The target was the enamine deaminase RidA (YjgF/YER057c/UK114 family) from Burkholderiales.

Target sequence: MSSEPQKAAAAPVTHHNPSFLWDMSAGGFAQISVAEPGRLAFLSGQVAGAPNGEHMPPDLTSQAHIVAANLKMALTELGASANDVVMVRLYVVNATTGRFQQALTALRDTFSGGKPSITTIGVQALYTPDYQLEVEMVVRVP

Starting nanobody, numbered sequentially rather than by an antibody scheme: QVQLQESGGGLVQPGGSLRLSCAASGTIISKKLMGWYRQAPGKERELVASILPLGSTIYAESVEGRFTISRDNVKNTLYLQMNSLKPEDTAMYYCRDLYAKSWGQGTQVTVSS

A model of the two together, with the target as the first chain:
């Protein structure tokens, strides 16, 4: 009975910044993320909405911290970590480079240790006018 | 009734350290998304650190590596350890549940130039 080498375990999600595309790695993101076969979780966009009528803070940075907390709780629910995040979409109202940077700074720890692919988009409005940002994620469930 | 009392501010030289405290009653801070905000003269209030119910922390880029948010769940008290203080850290500092409607009196931090 010959022993065949066990196929080396592939990382469930791999991240690539090929030299012919803009290198996003300094920002903690990847141009391309490839998920191995498995279950994908699609998160509804996360906003700073208060589930029980609590006051929503009006400013982008406070809302971004709330959204970061929601994303981390969702990862915990899935048994996932930043390395399992495939794609992130960030929507910001009244977008400027500075407002994107403020939002991304608040979200950084959620993706620390991973390099998900990302799209950042300025929008005129979100579902409720007071929302300053919304973030959706695709996560490969380990 | 929720009450938050900030303390520990003062006058400090650049490079110095301070530890701010926020004693809480009428709420359990370990179940809330708690944060420290600051407001310098003529500027908007800004969130500089937060701590999640599960214990993860988030920092503004301007304070990361220098400030540490923490809590003591027995004393129901939130802390901000501020190291390597700079003149631009001069501000009134406030603790708050990020979902709260109102602000306390705050505690003044002044870093001499």
């Amino acid at each position: 009975m010959s022993s065949e080498p066990q196929k080396a375990a592939a990382a469930p999600v791999t991240h690539h910044n090929p030299s012919f595309l803009w290198d996003m790695s300094a920002g903690g993101f990847a141009q391309i993320s490839v998920a191995e076969p498995g279950r994908l979780a699609f998160l509804s966009g996360q906003v700073a909405g208060a589930p029980n009528g609590e006051h929503m803070p009006p400013d982008l940075t406070s809302q971004a911290h709330i959204v970061a907390a929601n994303l981390k709780m969702a990862l915990t629910e899935l048994g996932a970590s930043a390395n399992d995040v495939v794609m992130v979409r960030l929507y910001v109202v009244n977008a400027t480079t500075g407002r994107f940077q403020q939002a991304l700074t608040a979200l950084r720890d959620t993706f620390s240790g991973g390099k998900p692919s990302i799209t950042t988009i300025g929008v005129q409005a979100l579902y409720t006018p007071d929302y300053q940002l919304e973030v959706e994620m695709v996560v490969r469930v380990p | 009734q929720v009450q938050l009392q900030e303390s520990g501010g003062g006058l400090v030289q650049p490079g110095g350290s301070l530890r701010l405290s926020c004693a809480a009653s009428g709420t359990i801070i370990s179940k809330k998304l708690m944060g420290w905000y600051r407001q310098a003269p003529g500027k908007e209030r800004e969130l500089v650190a937060s701590i999640l119910p599960l214990g993860s922390t988030i920092y503004a880029e301007s304070v990361e590596g220098r400030f540490t948010i923490s809590r003591d769940n027995v004393k129901n008290t939130l802390y901000l350890q501020m190291n390597s203080l700079k003149p631009e850290d001069t501000a009134m500092y406030y603790c708050r549940d990020l979902y709260a409607k109102s602000w306390g009196q705050g505690t003044q931090v002044t870093v001499s130039s």

All structures and binding outcomes described here were computed, and none was measured.

The first mutant combined p.Leu54Phe and p.Ile58Arg in the nanobody's CDR2. Leu54 had only grazed target Thr76, whereas Ile58 had rested against target His65 and Ala106. The pair was predicted to weaken binding, so the starting sequence remained the working design. The mutant could not be placed reliably on the target. A long, charged arginine may have suited the site of Ile58 poorly, although the two changes were not separated.

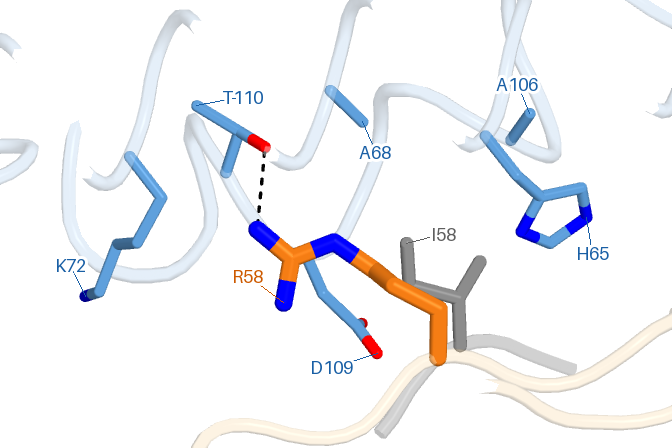
The p.Ile58Arg change near target His65 and Ala106, with the old side chain gray, the new one orange and target residues blue. The close-ups each come from a single predicted structure, whose polar contacts are dashed; the discussion ignores those that don't recur across predictions.

Next came p.Thr57Arg, at a CDR2 residue that had made only glancing contact with target Asp109. Predicted binding stayed about the same, and the change was not kept. Arginine likewise only brushed Asp109, so bringing opposite charges near each other was not enough to form a salt bridge.

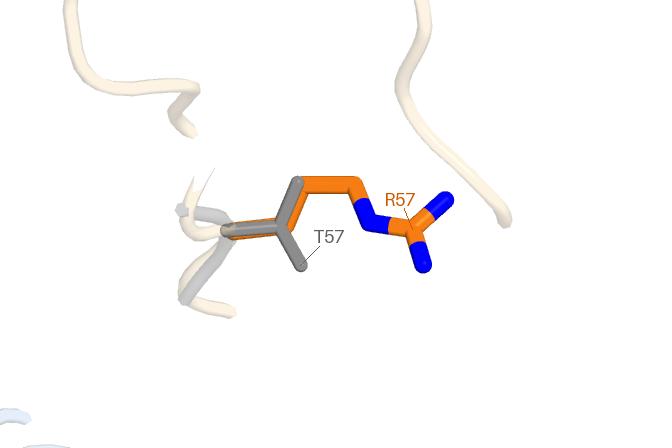
The p.Thr57Arg change, with no target residue close enough to be drawn.

The changes p.Ser50Asn and p.Tyr99Gly were made together. Ser50 in CDR2 had touched and hydrogen-bonded to target His65, while Tyr99 in CDR3 had lain against target Ala50, Glu54 and Ile66. This mutant was a poorer predicted binder than the working design and was dropped. Its binding geometry was uncertain. Removing the aromatic ring probably cost packing, and the larger asparagine may also have fitted badly beside His65.

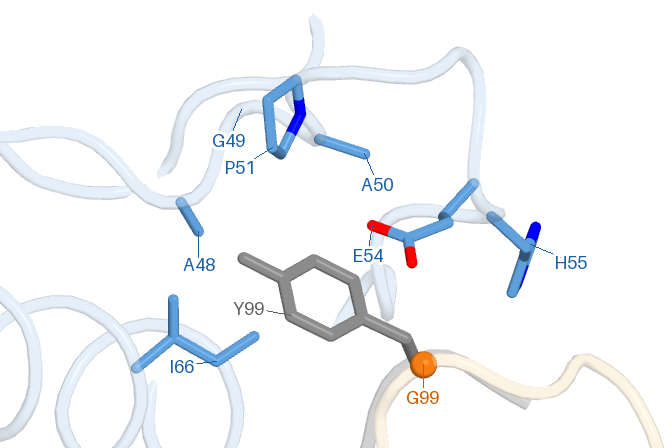
The p.Tyr99Gly change, laid onto the earlier design's pose, near target Ala50, Glu54 and Ile66.

On its own, p.Ile58Gly removed the side chain that had met target His65 and Ala106. The modelled interaction got weaker, and isoleucine stayed. No dependable pose emerged, but this single change suggested that Ile58 mattered, whether through nonpolar packing on the target's helices or by holding its own backbone more firmly than glycine could.

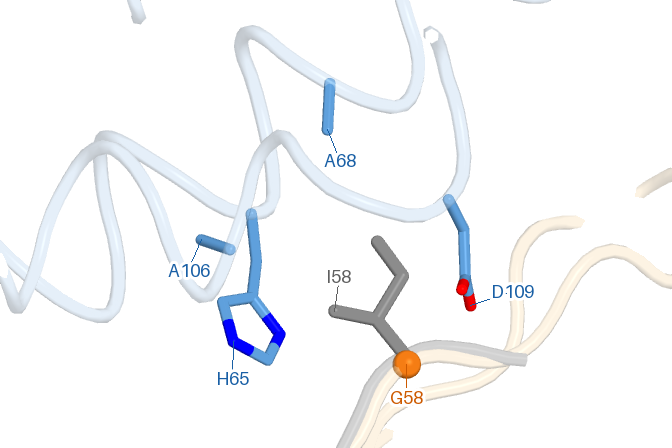
The p.Ile58Gly change, overlaid on the earlier design's pose, beside target His65, Ala68 and Ala106.

With p.Leu54Asp, a small acidic residue replaced the leucine that had skimmed target Thr76. The mutant was superior by the score and became the working design. Asp54 made no consistent contact with the target, so the contacts did not explain the gain. One possibility was that a largely exposed loop position was better served by a charged side chain than a greasy one.

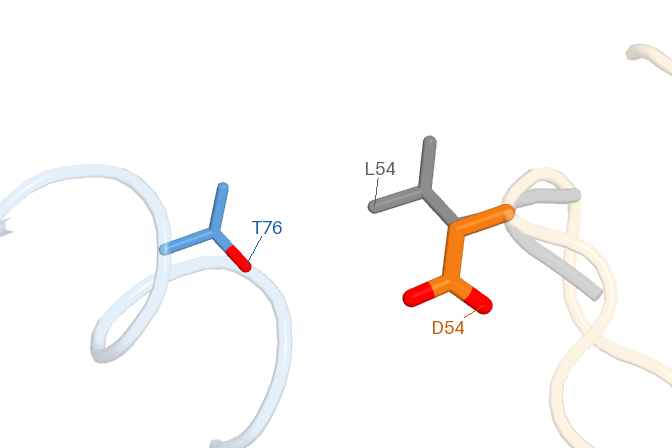
The p.Leu54Asp change, shown with target Thr76.

Two polar residues were then introduced by p.Ile58Ser and p.Leu98Gln. Ile58 had contacted target His65 and Ala106, and Leu98 in CDR3 had leaned on target His65 and Ile66. The result was a far poorer predicted binder, which was discarded. No trustworthy pose was available, but the likely cause was loss of hydrophobic contact with the target's helical surface, at either position or both.

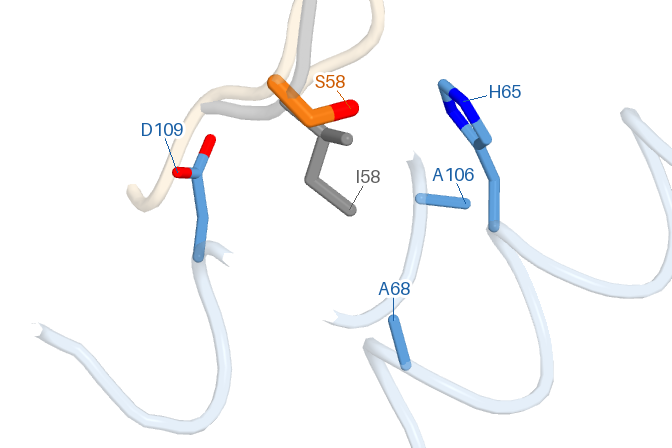
The p.Ile58Ser change, laid onto the earlier design's pose, near target His65 and Ala106.

Another mutant carried p.Pro53Arg and p.Tyr99Arg. Pro53 in CDR2 had lacked a stable target contact. Tyr99 had hydrogen-bonded to the backbone of target Gly49 and packed against Ala50, Glu54 and Ile66. Together the changes were predicted to strengthen binding greatly, and both entered the working design.

Arg53 found no steady partner, but Arg99 hydrogen-bonded to the backbone of target Ala48 and His55 and lay along Glu54, His55 and Ile66. Binder Leu98 lost its contact with target Ile66. Arginine's long stem and several hydrogen-bond donors suit a loop with accessible carbonyl groups, which made position 99 the more plausible source of the gain, although it was not tested alone.

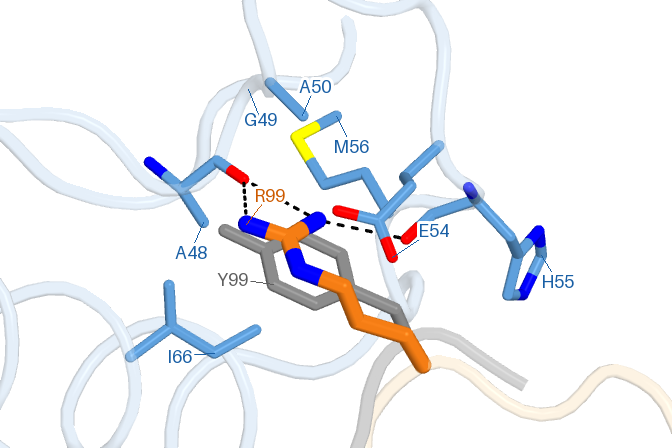
The p.Tyr99Arg change among target Ala48, Gly49, Glu54, His55 and Ile66.

In CDR2, p.Leu52Asn replaced a leucine that had sat against target Ala69. The mutant was about equal by the score, and leucine was retained. Asparagine still reached Ala69, while a hydrogen bond from binder Ser56 to target Lys72 disappeared. Position 52 seemed to tolerate a polar residue of similar size.

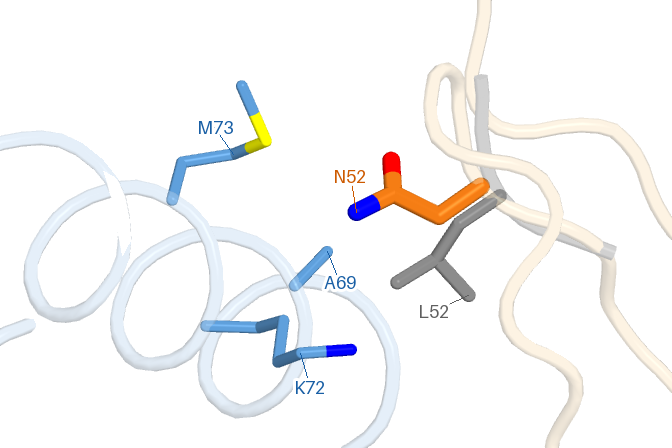
The p.Leu52Asn change beside target Ala69, Lys72 and Met73.

The next pair was p.Leu33Ile and p.Thr57Val. Leu33 in CDR1 had touched target Ile66, and Thr57 had been at the fringe of target Asp109. This mutant was a better predicted binder, and both changes were carried forward.

Ile33 reached target Ala69 as well as Ile66, whereas Val57 remained marginal. Binder Leu52, Leu98 and Arg99 gained contacts with target Lys72, Ile66 and Ala50, respectively. Binder Glu64 no longer sat close to the like charge of target Asp109, though binder Ser56 lost its hydrogen bond to Lys72. Isoleucine, which branches nearer the backbone, may have seated the binder more snugly on the helix, but a contribution from valine could not be excluded.

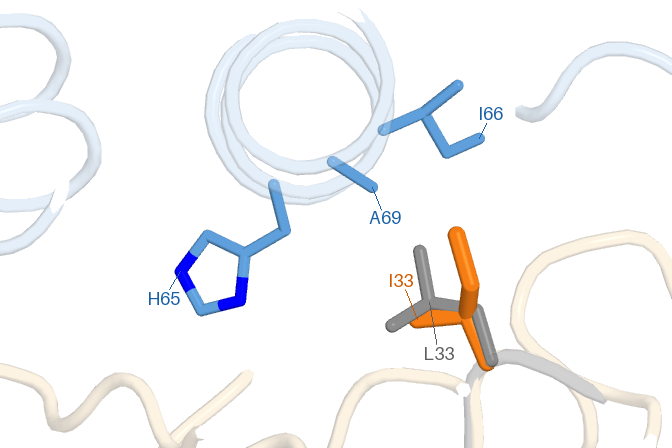
The p.Leu33Ile change next to target His65, Ile66 and Ala69.

The changes p.Asp54Asn and p.Arg99Gly followed. Asp54 had scarcely reached target Lys72, while Arg99 had bonded to the backbone of target Ala48 and His55 and contacted Ala50, Glu54 and Ile66. The modelled interaction became much weaker, and neither change was kept. Gly99 made only a backbone-to-backbone hydrogen bond with His55. Target Glu54 gained salt bridges to binder Lys32 and Arg53 but also came near the negative charge of binder Asp97. The new ion pairs apparently did not make up for the missing arginine, although the lost charge at position 54 may also have counted.

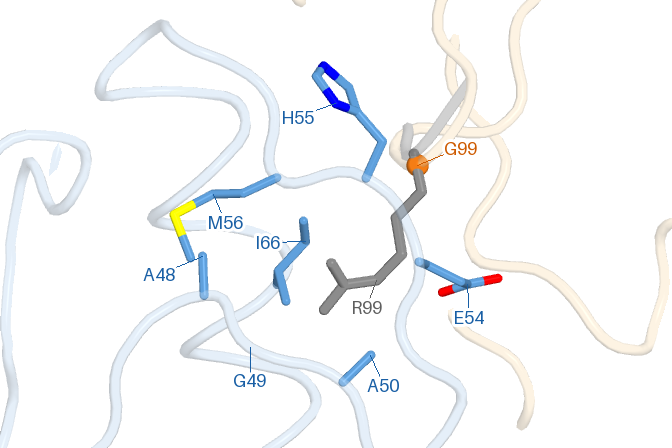
The p.Arg99Gly change near target Ala48, Ala50, Glu54, His55 and Ile66.

In CDR3, p.Lys101Arg exchanged one basic residue for another where lysine had rested on target His55. Predicted binding was essentially unchanged, so Lys101 stayed. Arginine made the same contact, suggesting that either long side chain could serve and that the guanidinium group added little.

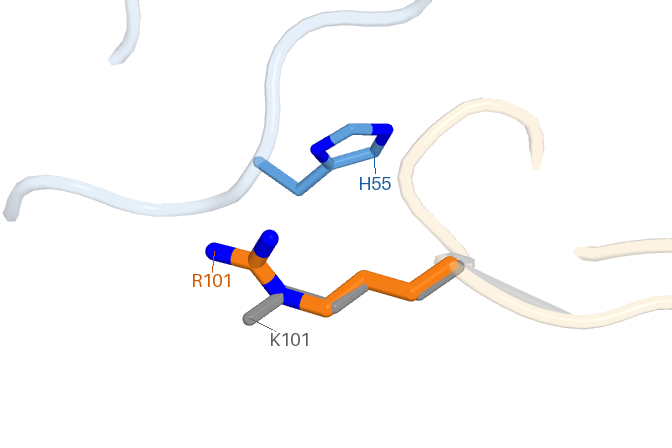
The p.Lys101Arg change alongside target His55.

Neighboring residues were altered by p.Leu52Ile and p.Arg53Glu. Leu52 had packed against target Ala69 and Lys72, and Arg53 had just brushed target Met73. The mutant was inferior by the score and was set aside. Both new residues kept those contacts, while binder Arg99 now bonded to the backbone of target His55 through its own backbone instead of its side chain. Such small differences did not clearly explain the loss, which could have come from the charge reversal or the altered branching.

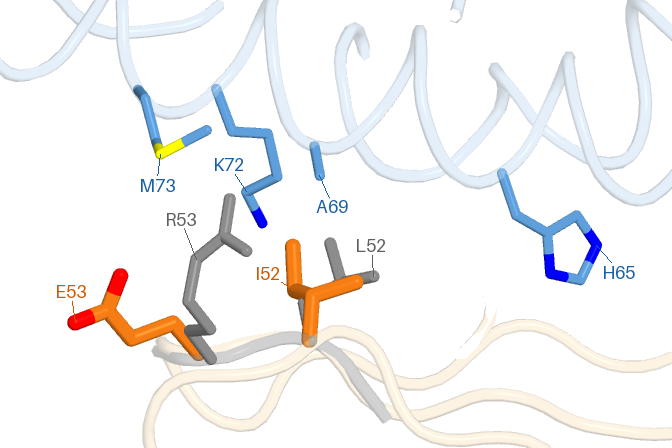
The p.Leu52Ile and p.Arg53Glu changes near target Ala69, Lys72 and Met73.

Two isoleucines became leucines in p.Ile33Leu and p.Ile58Leu. Ile33 had contacted target Ile66 and Ala69, and Ile58 had contacted target His65 and Ala106. The combination was predicted to weaken binding sharply and was rejected. Leu33 lost Ala69, and Leu58 traded Ala106 for the charged Asp109, although binder Ser56 regained its hydrogen bond to target Lys72. Because leucine and isoleucine are isomers, the result pointed to side-chain shape at one or both sites.

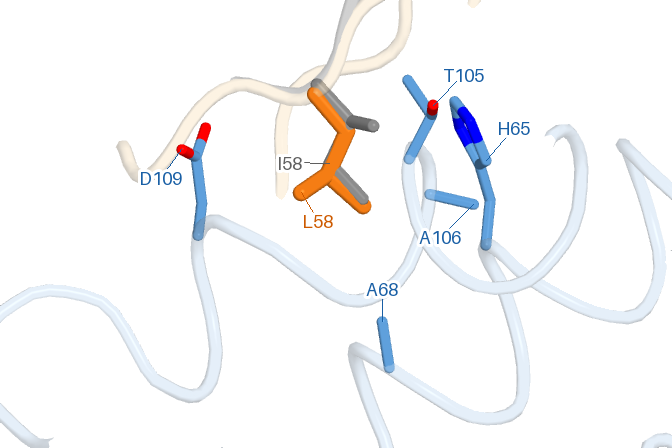
The p.Ile58Leu change with target His65, Ala106 and Asp109.

A further mutant joined p.Ser50Lys to p.Leu52Val. Ser50 had hydrogen-bonded to target His65, and Leu52 had lain against target Ala69 and Lys72. It was far inferior by the score, leaving the working design as it was. Lys50 bonded to both the side chain and backbone of His65, and Val52 met Ala69 and Met73. However, binder Ile33 lost target Ile66, binder Leu47 lost target Thr61, and binder Ile58 moved from target Ala106 to Asp109. Making room for lysine may have disturbed more packing than the added hydrogen bonding was worth.

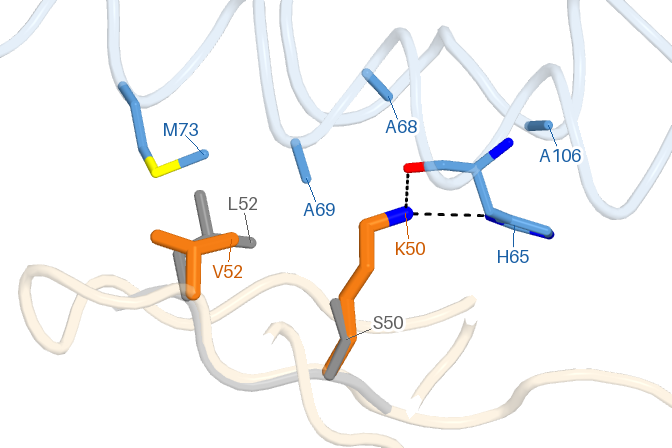
The p.Ser50Lys and p.Leu52Val changes, with the old binder laid onto the new pose, near target His65, Ala69 and Met73.

The single change p.Ile33Lys put a charged residue where isoleucine had covered target Ile66 and Ala69. This gave a much poorer predicted binder, and Ile33 was retained. Lysine touched the same residues, so contacts alone did not account for the drop. Its amino group probably paid a price for shedding water beside a nonpolar patch that offered no countercharge.

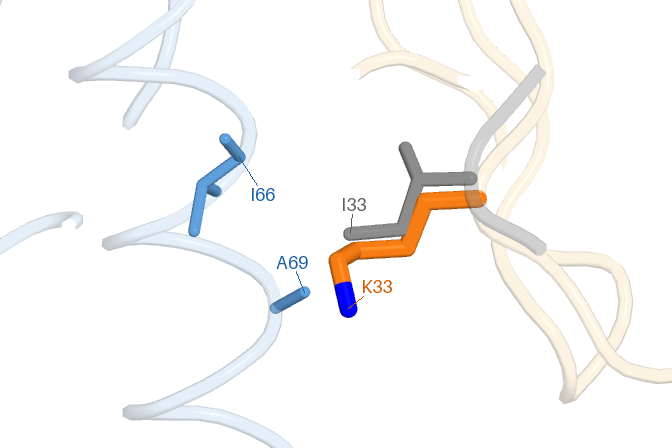
The p.Ile33Lys change against target Ile66 and Ala69.

Then p.Ser50Leu was paired with p.Arg99His. Ser50 had bonded to target His65, and Arg99 had held the backbone of target Ala48 and His55 while touching Ala50, Glu54 and Ile66. The modelled interaction got far weaker, and the pair was dropped. His99 preserved the packing and the His55 bond but missed Ala48, and Leu50 hardly met His65.

The whole binder also shifted. Its Tyr37 switched hydrogen-bond partners from target Ser62 to His65, its Leu47 and Ile58 lost target Thr61 and His65, respectively, and its Lys32 formed a salt bridge with target Glu54. Nonpolar bulk at position 50 and shorter reach at position 99 were both plausible causes.

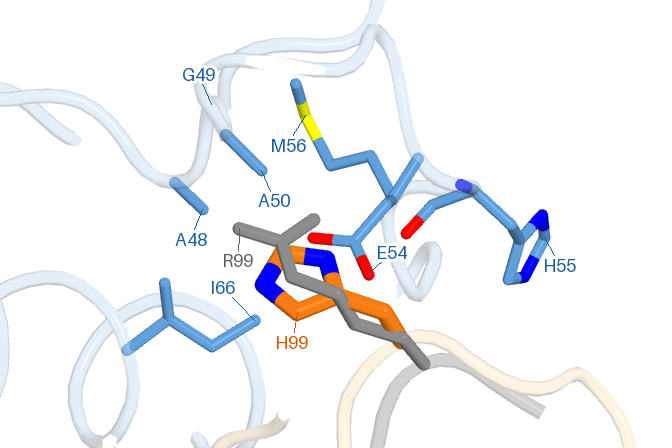
The p.Arg99His change among target Ala48, Ala50, Glu54, His55 and Ile66.

The combination of p.Ile33Pro and p.Ile58Leu replaced the side chains that had faced target Ile66 and Ala69 on one side and target His65 and Ala106 on the other. By the score it was greatly inferior, and it was not adopted. Leu58 kept both partners this time, but Pro33 had no lasting contact, and binder Leu98 and Arg99 both lost target Ile66. Proline, which is short and constrains the backbone, may have undone the packing around Ile66, though its effect was not isolated.

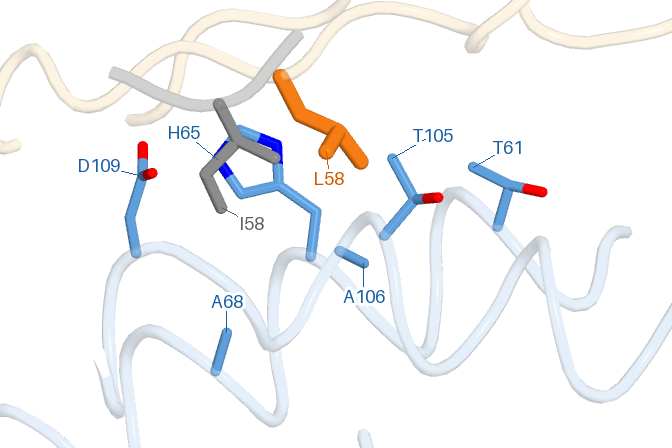
The p.Ile58Leu change near target Thr61, His65, Ala106 and Asp109.

In another pairing, p.Ile58Leu accompanied p.Arg99Gln. Ile58 had rested on target His65 and Ala106, while Arg99 had linked the backbone of target Ala48 and His55 and touched Ala50, Glu54 and Ile66. These changes were predicted to weaken binding and were not kept. Leu58 exchanged Ala106 for Asp109, and binder Ser56 bonded to target Lys72. Gln99 kept Glu54 and Ile66 and made a backbone-to-backbone bond with His55, but lost Ala48 and Ala50. Glutamine seemed too short to span the loop, and leucine may have added to the cost.

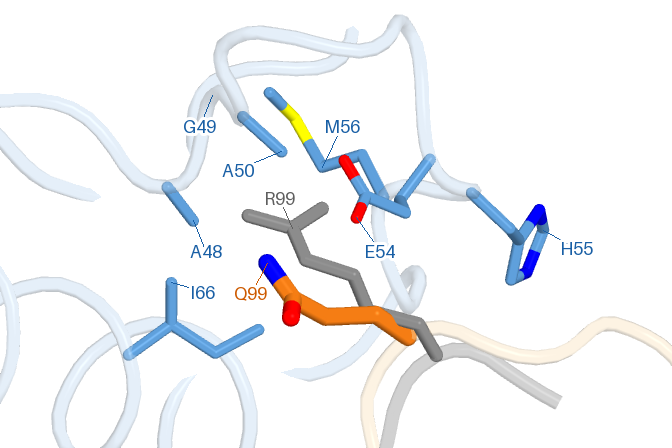
The p.Arg99Gln change near target Ala48, Ala50, Glu54, His55 and Ile66.

The best design overall carried p.Leu33Ile, p.Pro53Arg, p.Leu54Asp, p.Thr57Val and p.Tyr99Arg. It was a far better predicted binder than the starting nanobody, and its interface was modelled with confidence.

Final sequence: QVQLQESGGGLVQPGGSLRLSCAASGTIISKKIMGWYRQAPGKERELVASILRDGSVIYAESVEGRFTISRDNVKNTLYLQMNSLKPEDTAMYYCRDLRAKSWGQGTQVTVSS

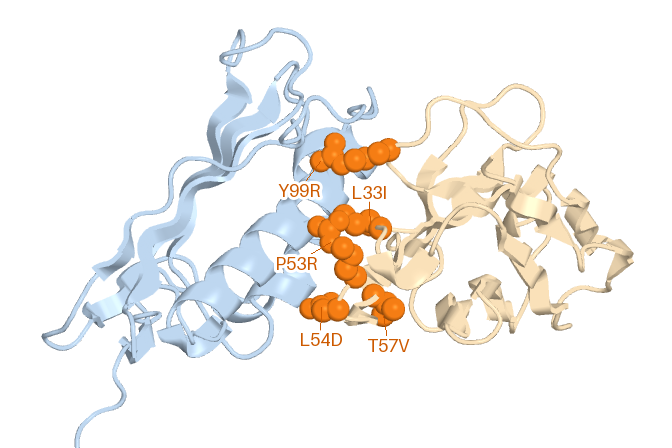
The whole final complex, with the target pale blue, the binder pale orange and side chains that differ from the start shown as orange spheres.

Against the target's helices, the predictions favored closely fitted nonpolar side chains: isoleucine at binder position 33 for target Ile66 and Ala69, isoleucine at 58 for target His65 and Ala106, and leucine at 98 for Ile66. A small hydrogen-bonding serine at 50 suited His65. Against the target's loop, they favored arginine at 99, long enough to bond to the backbone of both Ala48 and His55. The binder's framework residues Tyr37, Leu47 and Glu64, which were never varied, added a hydrogen bond to target Ser62, helical packing and a salt bridge to target Arg108.

The binder's edges allowed more latitude. Aspartate was preferred to leucine at 54, while asparagine at 52 and arginine at 57 or 101 made little difference. The predictions argued directly against lysine at 33 and glycine at 58. Paired changes also cautioned against larger residues at 50, shorter ones at 99, proline at 33, and even leucine in place of the two isoleucines.